# Nanobody mutations at an interface with MUS81

The target was the crossover junction endonuclease MUS81 from fabids, possibly a single domain of it.

Target sequence: MTVSDVFSIQLMQVPQVTEEVALAVLDLYPTLLSLARAYSLLESDVAAQEEMLRTQSNNVVNAGASKNIFHLVWGN

Starting nanobody, numbered sequentially along the chain: QVQLQESGGGLVQAGGSLRLSCAASGRTISDLQLGWFRQAPGKEREFVAAVTRLGIITYNADSVKGRFTISRDNAKNTVSLQMNSLKPEDTAVYYCAAWSYGIRYRGEYDYWGQGTQVTVSS

Co-folded model of the target and the binder:
């Protein structure tokens, strides 16, 4: 089982994250590390972090999923 | 190293359709973001459309939304642009591009094609 496989499984446990949403996240960020690093570049701007995946995915990742993924990955 | 070659350009009447194709050689493009840009005489090169590695997310410039559709076929190592409802202002040289891993089309510019002319007459 690869790092991406574990990441996919974890994403699909998040509320509002369907298989389609999880694949869109992997399309943008193939690993948890790459996603976490993207959040770290936004430093402490929680609003921007919550919206990051929604905007980057052209709304394939809905607002709820974007927020829930951020809080899982980045610690709240 | 990737070599990109566009095809499918030509002369078409306003309201018509045209499909551009871009074939890549040298390496597979499955880990690259792909896109189309265009440049009309006297204007800066502008973004048209882009598609992510897996093809799940696409981006379109506002001026072509609803009319142009980007797609990729990683097995054939190609990217295409379906252009419908063409207008004279779509007249330009269209360039295929591929670039390194990134959030959008704004990654490092790695590879460009030579361009194909699209002319839309009224």
């Amino acid at each position: 089982m690869t790092v991406s496989d574990v990441f996919s499984i974890q994403l699909m446990q998040v509320p509002q994250v369907t298989e389609e949403v999880a694949l869109a996240v992997l399309d943008l960020y193939p690993t948890l590390l790459s996603l976490a690093r993207a959040y770290s570049l936004l430093e402490s701007d929680v609003a921007a972090q919550e919206e990051m995946l929604r905007t980057q995915s052209n709304n394939v990742v809905n607002a709820g999923a974007s927020k829930n993924i951020f809080h899982l990955v980045w610690g709240n | 190293q990737v070599q990109l070659q566009e095809s499918g350009g030509g002369l078409v009447q306003a309201g018509g359709s045209l499909r551009l194709s871009c074939a890549a050689s040298g390496r597979t493009i499955s880990d690259l973001q792909l896109g189309w840009f265009r440049q009309a005489p006297g204007k800066e090169r502008e973004f048209v459309a882009a598609v992510t590695r897996l093809g799940i997310i696409t981006y379109n410039a506002d001026s072509v939304k609803g009319r142009f559709t980007i797609s990729r076929d990683n097995a054939k190592n190609t990217v295409s642009l379906q252009m419908n409802s063409l207008k004279p202002e779509d007249t330009a040289v269209y360039y295929c591009a591929a670039w390194s891993y990134g959030i959008r089309y704004r990654g490092e510019y790695d590879y460009w094609g030579q361009g194909t002319q699209v002319t839309v007459s009224s």

All structures and binding changes described here were computational predictions rather than experimental observations.

## Binder positions 55, 59 and 105

The first design, Y59Q in CDR2, was expected to be a much stronger binder than the starting nanobody. The tyrosine had hydrogen-bonded to the backbone of target Q56. Glutamine kept that bond, reached the backbone of target T55 and packed against target N58, suggesting that a flexible amide suited this exposed backbone better. Binder Q33 also gained bonds to the target's D27 and L28 backbone. This design became the parent sequence, the best so far and the basis for further mutations.

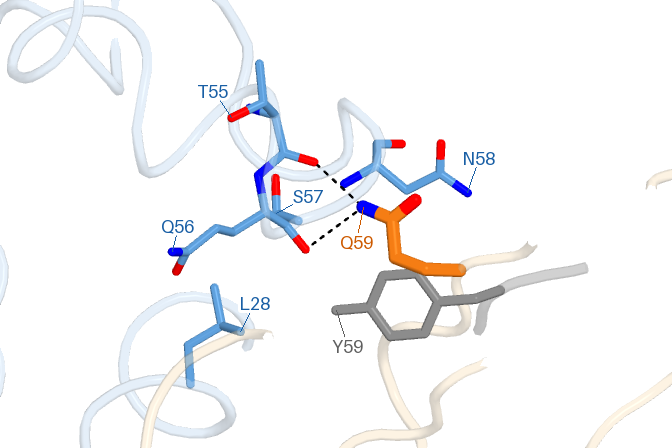
Y59Q near target T55, Q56 and N58, with the old side chain in gray, the new one in orange and target residues in blue. Dashes in these pictures mark polar contacts in a single prediction; the description keeps to bonds found in a majority of the models.

Adding G55A in CDR2 and Y105S in CDR3 gave what was expected to be a stronger binder, and both were carried forward. Position 55 only grazed target D27 before and after, while position 105 exchanged a marginal contact with target T55 for marginal ones with Y29 and Q56. These contacts did not explain the gain.

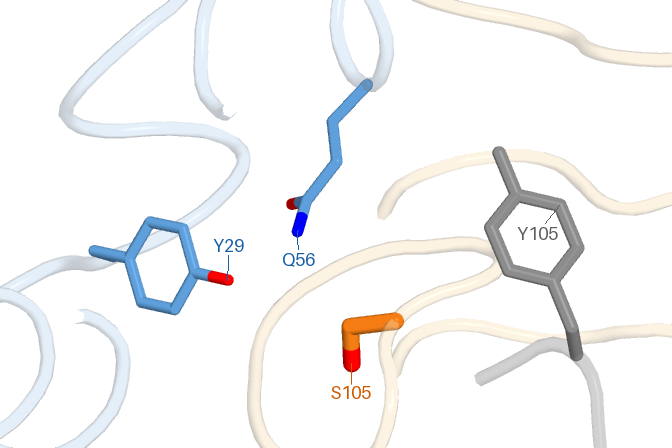
Y105S near target Y29 and Q56, with the old binder laid onto the new pose.

## CDR3 and its partners around target L28 to S34

With Q33Y, G102I and S105H, the nanobody was expected to be a far weaker binder than the parent sequence. No reliable pose emerged. In the parent, binder Q33 in CDR1 had bonded to the backbone of target D27, and binder G102 had paired backbone to backbone with target L28. Larger side chains may have obstructed this close approach.

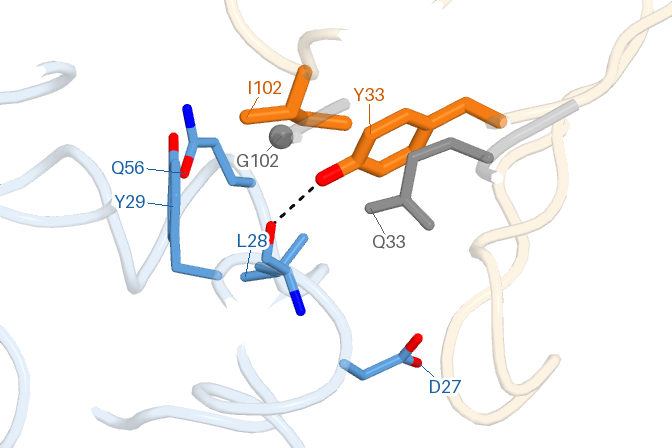
G102I and Q33Y near target D27, L28, Y29 and Q56.

A much weaker binder was also expected from T52V with Y101W, which could not be placed with confidence. Binder T52 had hydrogen-bonded to target D27, which valine's side chain cannot do, and binder Y101 had rested against target Y29, P30 and S34. Either change could have been responsible.

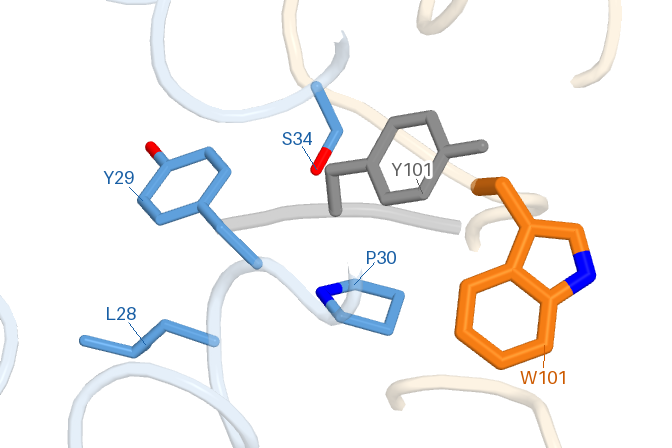
Y101W near target Y29, P30 and S34, with the variant laid onto the earlier design's pose.

The I56H and Y101M design was expected to be a considerably weaker binder. Binder I56 had packed against target L23, A24 and D27, whereas histidine only brushed D27. Methionine retained just P30 from the tyrosine's patch on the target. Binder L54 and A55 gained packing on target L23, but hydrogen bonds from binder R53, Q59 and G102 were lost, suggesting a loosening across the interface.

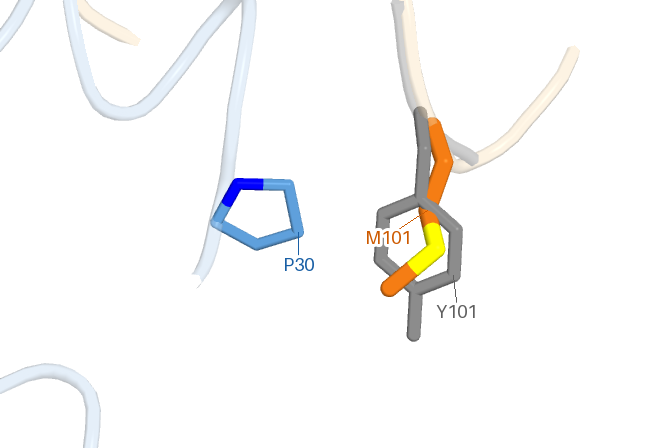
Y101M near target P30, with the old binder laid onto the new pose.

Combining I57D, Y101M and G102Q produced a design expected to be a far weaker binder. Its position on the target was uncertain. Binder I57 had packed against target A24, L28 and S57, a largely nonpolar site that probably disfavored a carboxylate. The two CDR3 mutations also altered the residues that had met target L28 to S34.

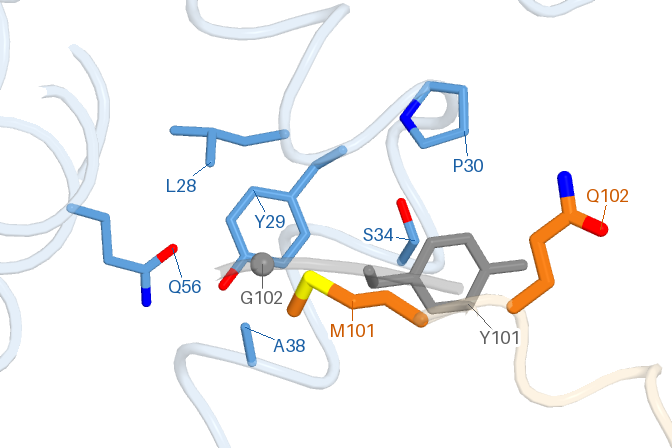
Y101M and G102Q near target L28, Y29, P30 and S34, with the variant laid onto the earlier design's pose.

I56G, Y101R and R106H together were expected to make a much weaker binder, again without a dependable pose. Glycine removed the side chain that had covered target L23 and A24, and arginine replaced the ring lying against target Y29 and P30. Binder R106 had scarcely reached target L41, so its replacement seemed the least likely cause.

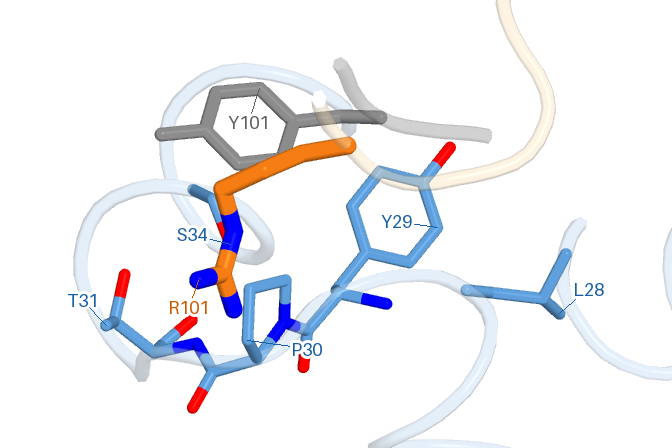
Y101R near target Y29, P30 and S34, with the variant laid onto the earlier design's pose.

## Hydrogen bonds around target D27 and T55 to N58

For L54R, T58Y and Q59T, the expectation was a far weaker binder. No convincing complex was obtained. Binder L54 and T58 had bonded through their backbones to target D27 and N58, respectively. The shorter threonine at 59 may have failed to reach the target backbone as glutamine had, although its effect was not isolated.

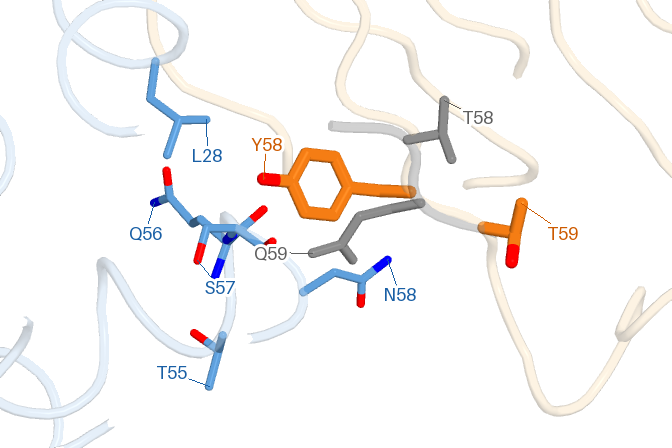
T58Y and Q59T near target T55, Q56 and N58, with the variant laid onto the earlier design's pose.

T58S paired with G102I was expected to yield a much weaker binder. Serine preserved the backbone bond to target N58, but isoleucine lost the glycine's backbone pairing with target L28 and made only glancing contacts. Bonds from binder Q33 to target D27, and from binder Q59 and I103 to target Q56, also disappeared. The likeliest reading was that position 102 had little room for a side chain.

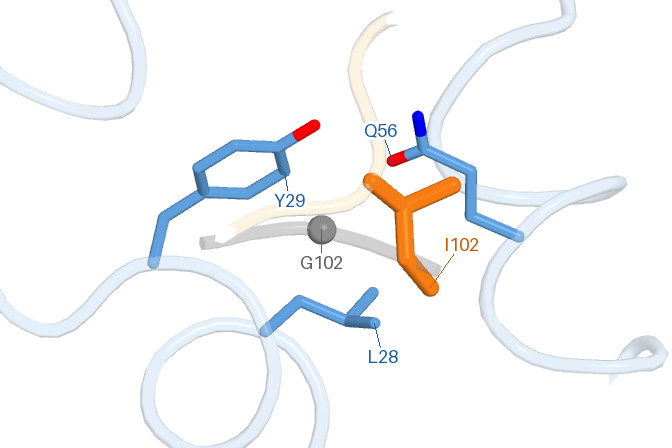
G102I near target L28, Y29 and Q56.

The design carrying R53F and I56V was expected to be a far weaker binder. It had no trustworthy pose. Phenylalanine could not reproduce the bond from the R53 side chain to the backbone of target L26, and valine offered less surface than isoleucine to target L23 and A24.

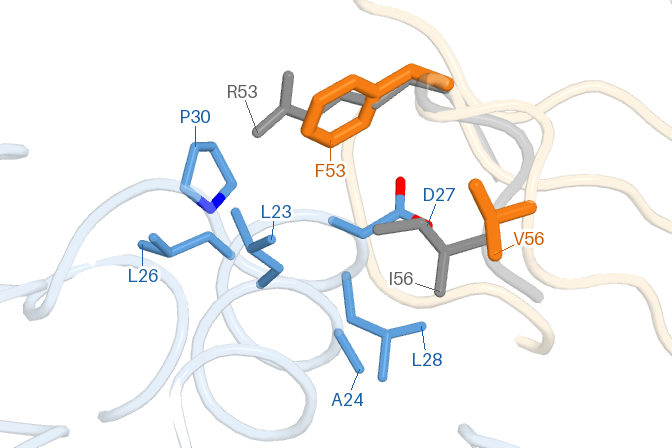
I56V and R53F near target L23, A24, L26 and D27, with the variant laid onto the earlier design's pose.

T52S, L54E and I56R gave a design expected to be a stronger binder, and it became the new parent sequence. Serine kept the hydrogen bond to target D27, and glutamate kept the leucine's backbone bond and packing there. Arginine gave up target A24 but still packed against L23 and added a salt bridge to D27. Binder R53 moved its side-chain bond from the backbone of target L26 to that of D27, and packed against D27 and P30. The salt bridge was a plausible source of the gain, but the three mutations were not tested separately.

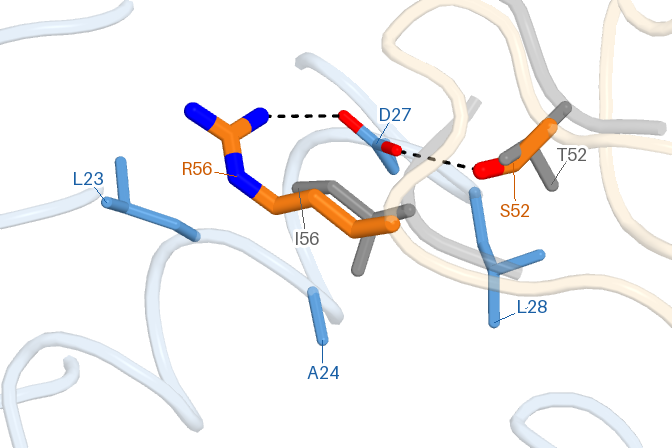
I56R and T52S near target L23, A24, D27 and L28.

## Binder position 100 and the loop around target D27

With S100R in CDR3, the nanobody was expected to be about as strong a binder as the parent sequence, which was retained. Both serine and arginine made only faint contact with target L28. A new bond from binder R106 to the backbone of target L41 brought no evident benefit.

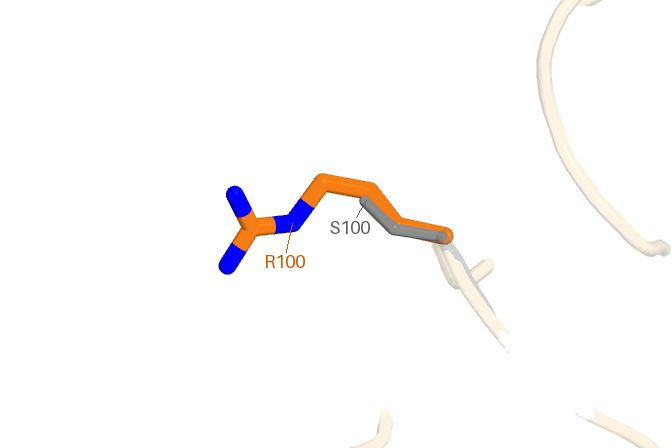
S100R, with no target residue close enough to be drawn.

A weaker binder was expected when R53H was combined with A55K. Histidine bonded to target D27 but lost the arginine's packing on P30, while lysine remained as peripheral as alanine. The salt bridge from binder R56 disappeared, possibly because the neighboring mutations disturbed its approach to D27.

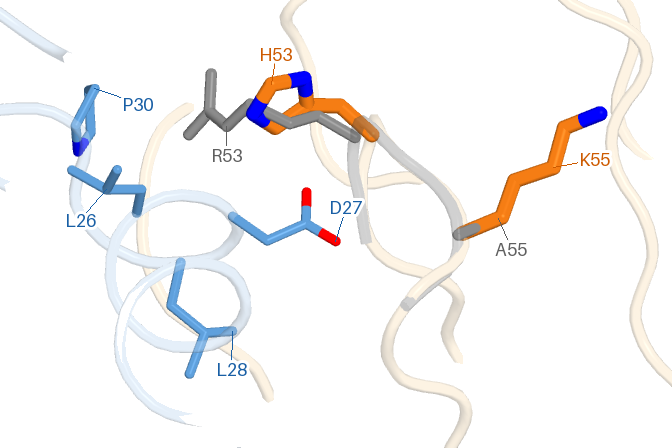
R53H and A55K near target L26, D27, L28 and P30.

The reversion R56I, together with Q59R, was expected to make a much weaker binder. Isoleucine regained target A24 at the cost of the salt bridge. Arginine at 59 still packed against target N58 but lacked the glutamine's bonds to the T55 and Q56 backbone. Binder Q33 also lost its bond to target D27, and binder I103 its packing on target L28.

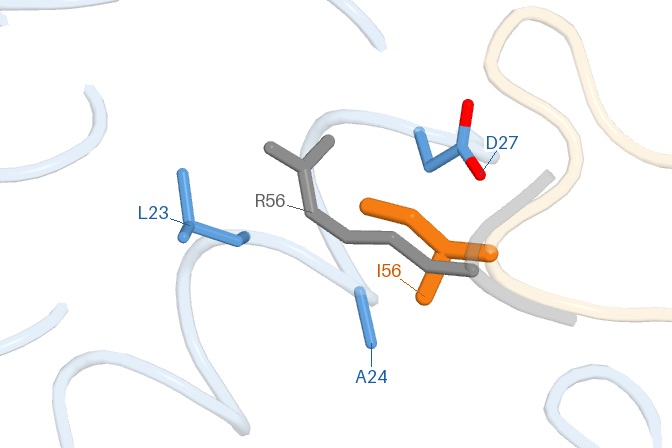
R56I near target L23, A24 and D27.

S52N, R56G and G102S resulted in a design expected to be a far weaker binder. Its pose could not be established. The mutations replaced the small hydroxyl that had bonded to target D27, removed the salt bridge and added a side chain where the binder's backbone had met target L28. Any of these could have contributed.

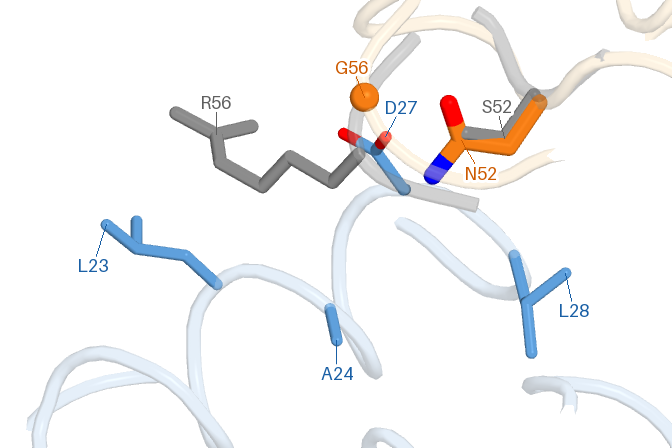
R56G and S52N near target L23, A24, D27 and L28, with the variant laid onto the earlier design's pose.

When R56I was paired with I57V, the design was expected to be a weaker binder. The salt bridge was again traded for packing on target A24, and the shorter valine kept target L28 and S57 but lost A24. New bonds from binder Q33 and R53 to the target backbone did not appear to compensate. The decline was smaller than with R56I and Q59R, suggesting that Q59R had cost more than I57V.

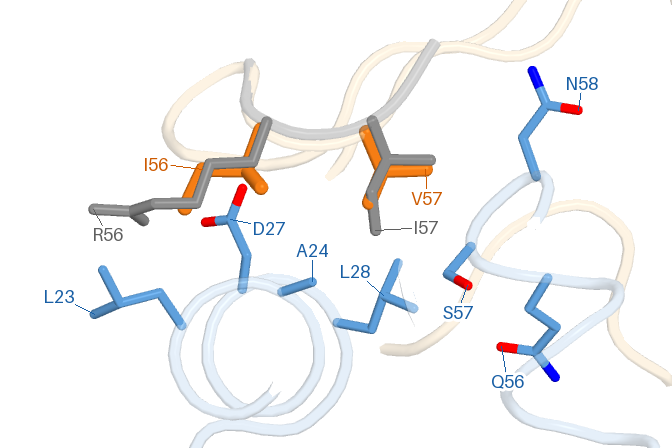
I57V and R56I near target L23, A24, D27, L28 and S57.

R53F with Y101W was expected to give a much weaker binder. Phenylalanine still packed against target D27 and P30, but tryptophan left P30 and reached A38 while keeping Y29 and S34. The pose shifted, and the binder lost the R56 salt bridge, Q59 packing on target N58 and the I103 bond to target Q56. The new rings may have displaced the nanobody.

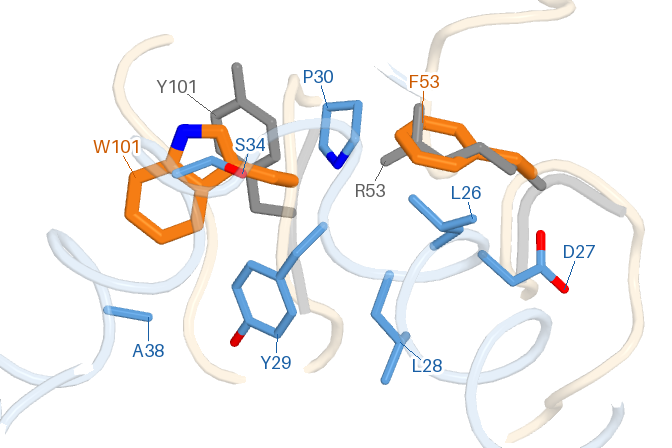
Y101W and R53F near target D27, Y29, P30, S34 and A38.

## The complete interface

The best design carried T52S, L54E, G55A, I56R, Y59Q and Y105S. It was expected to be a much stronger binder than the starting nanobody, and its interface was predicted with confidence.

Final sequence: QVQLQESGGGLVQAGGSLRLSCAASGRTISDLQLGWFRQAPGKEREFVAAVSREARITQNADSVKGRFTISRDNAKNTVSLQMNSLKPEDTAVYYCAAWSYGIRSRGEYDYWGQGTQVTVSS

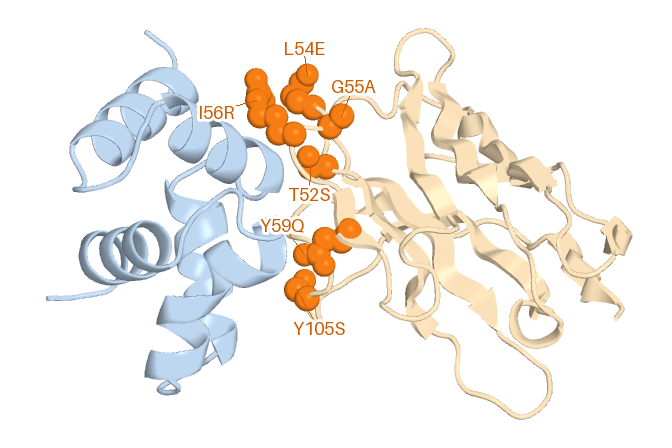
The whole final complex, with the target in pale blue, the binder in pale orange and side chains that differ from the start as orange spheres.

The predictions favored a binder that surrounded target D27, using a small hydroxyl at 52, backbone bonds from 54 and 56, and arginine at 56 for a salt bridge. Binder Q33 and R53 secured the backbone of the same residue. On one side, the predictions favored isoleucine at 57 against target A24, L28 and S57, a backbone bond from 58 to target N58, and glutamine at 59 for the T55 and Q56 backbone. On the other, they favored tyrosine at 101 against target Y29, P30 and S34, and glycine at 102 beside target L28, with binder I103 packing on L28 and bonding to Q56.

Designs that replaced R53, I57, Q59, Y101 or G102, or put glycine at 56, were all predicted to bind more weakly. Those mutations always came in combinations, so they marked changes to avoid without establishing the cost of each.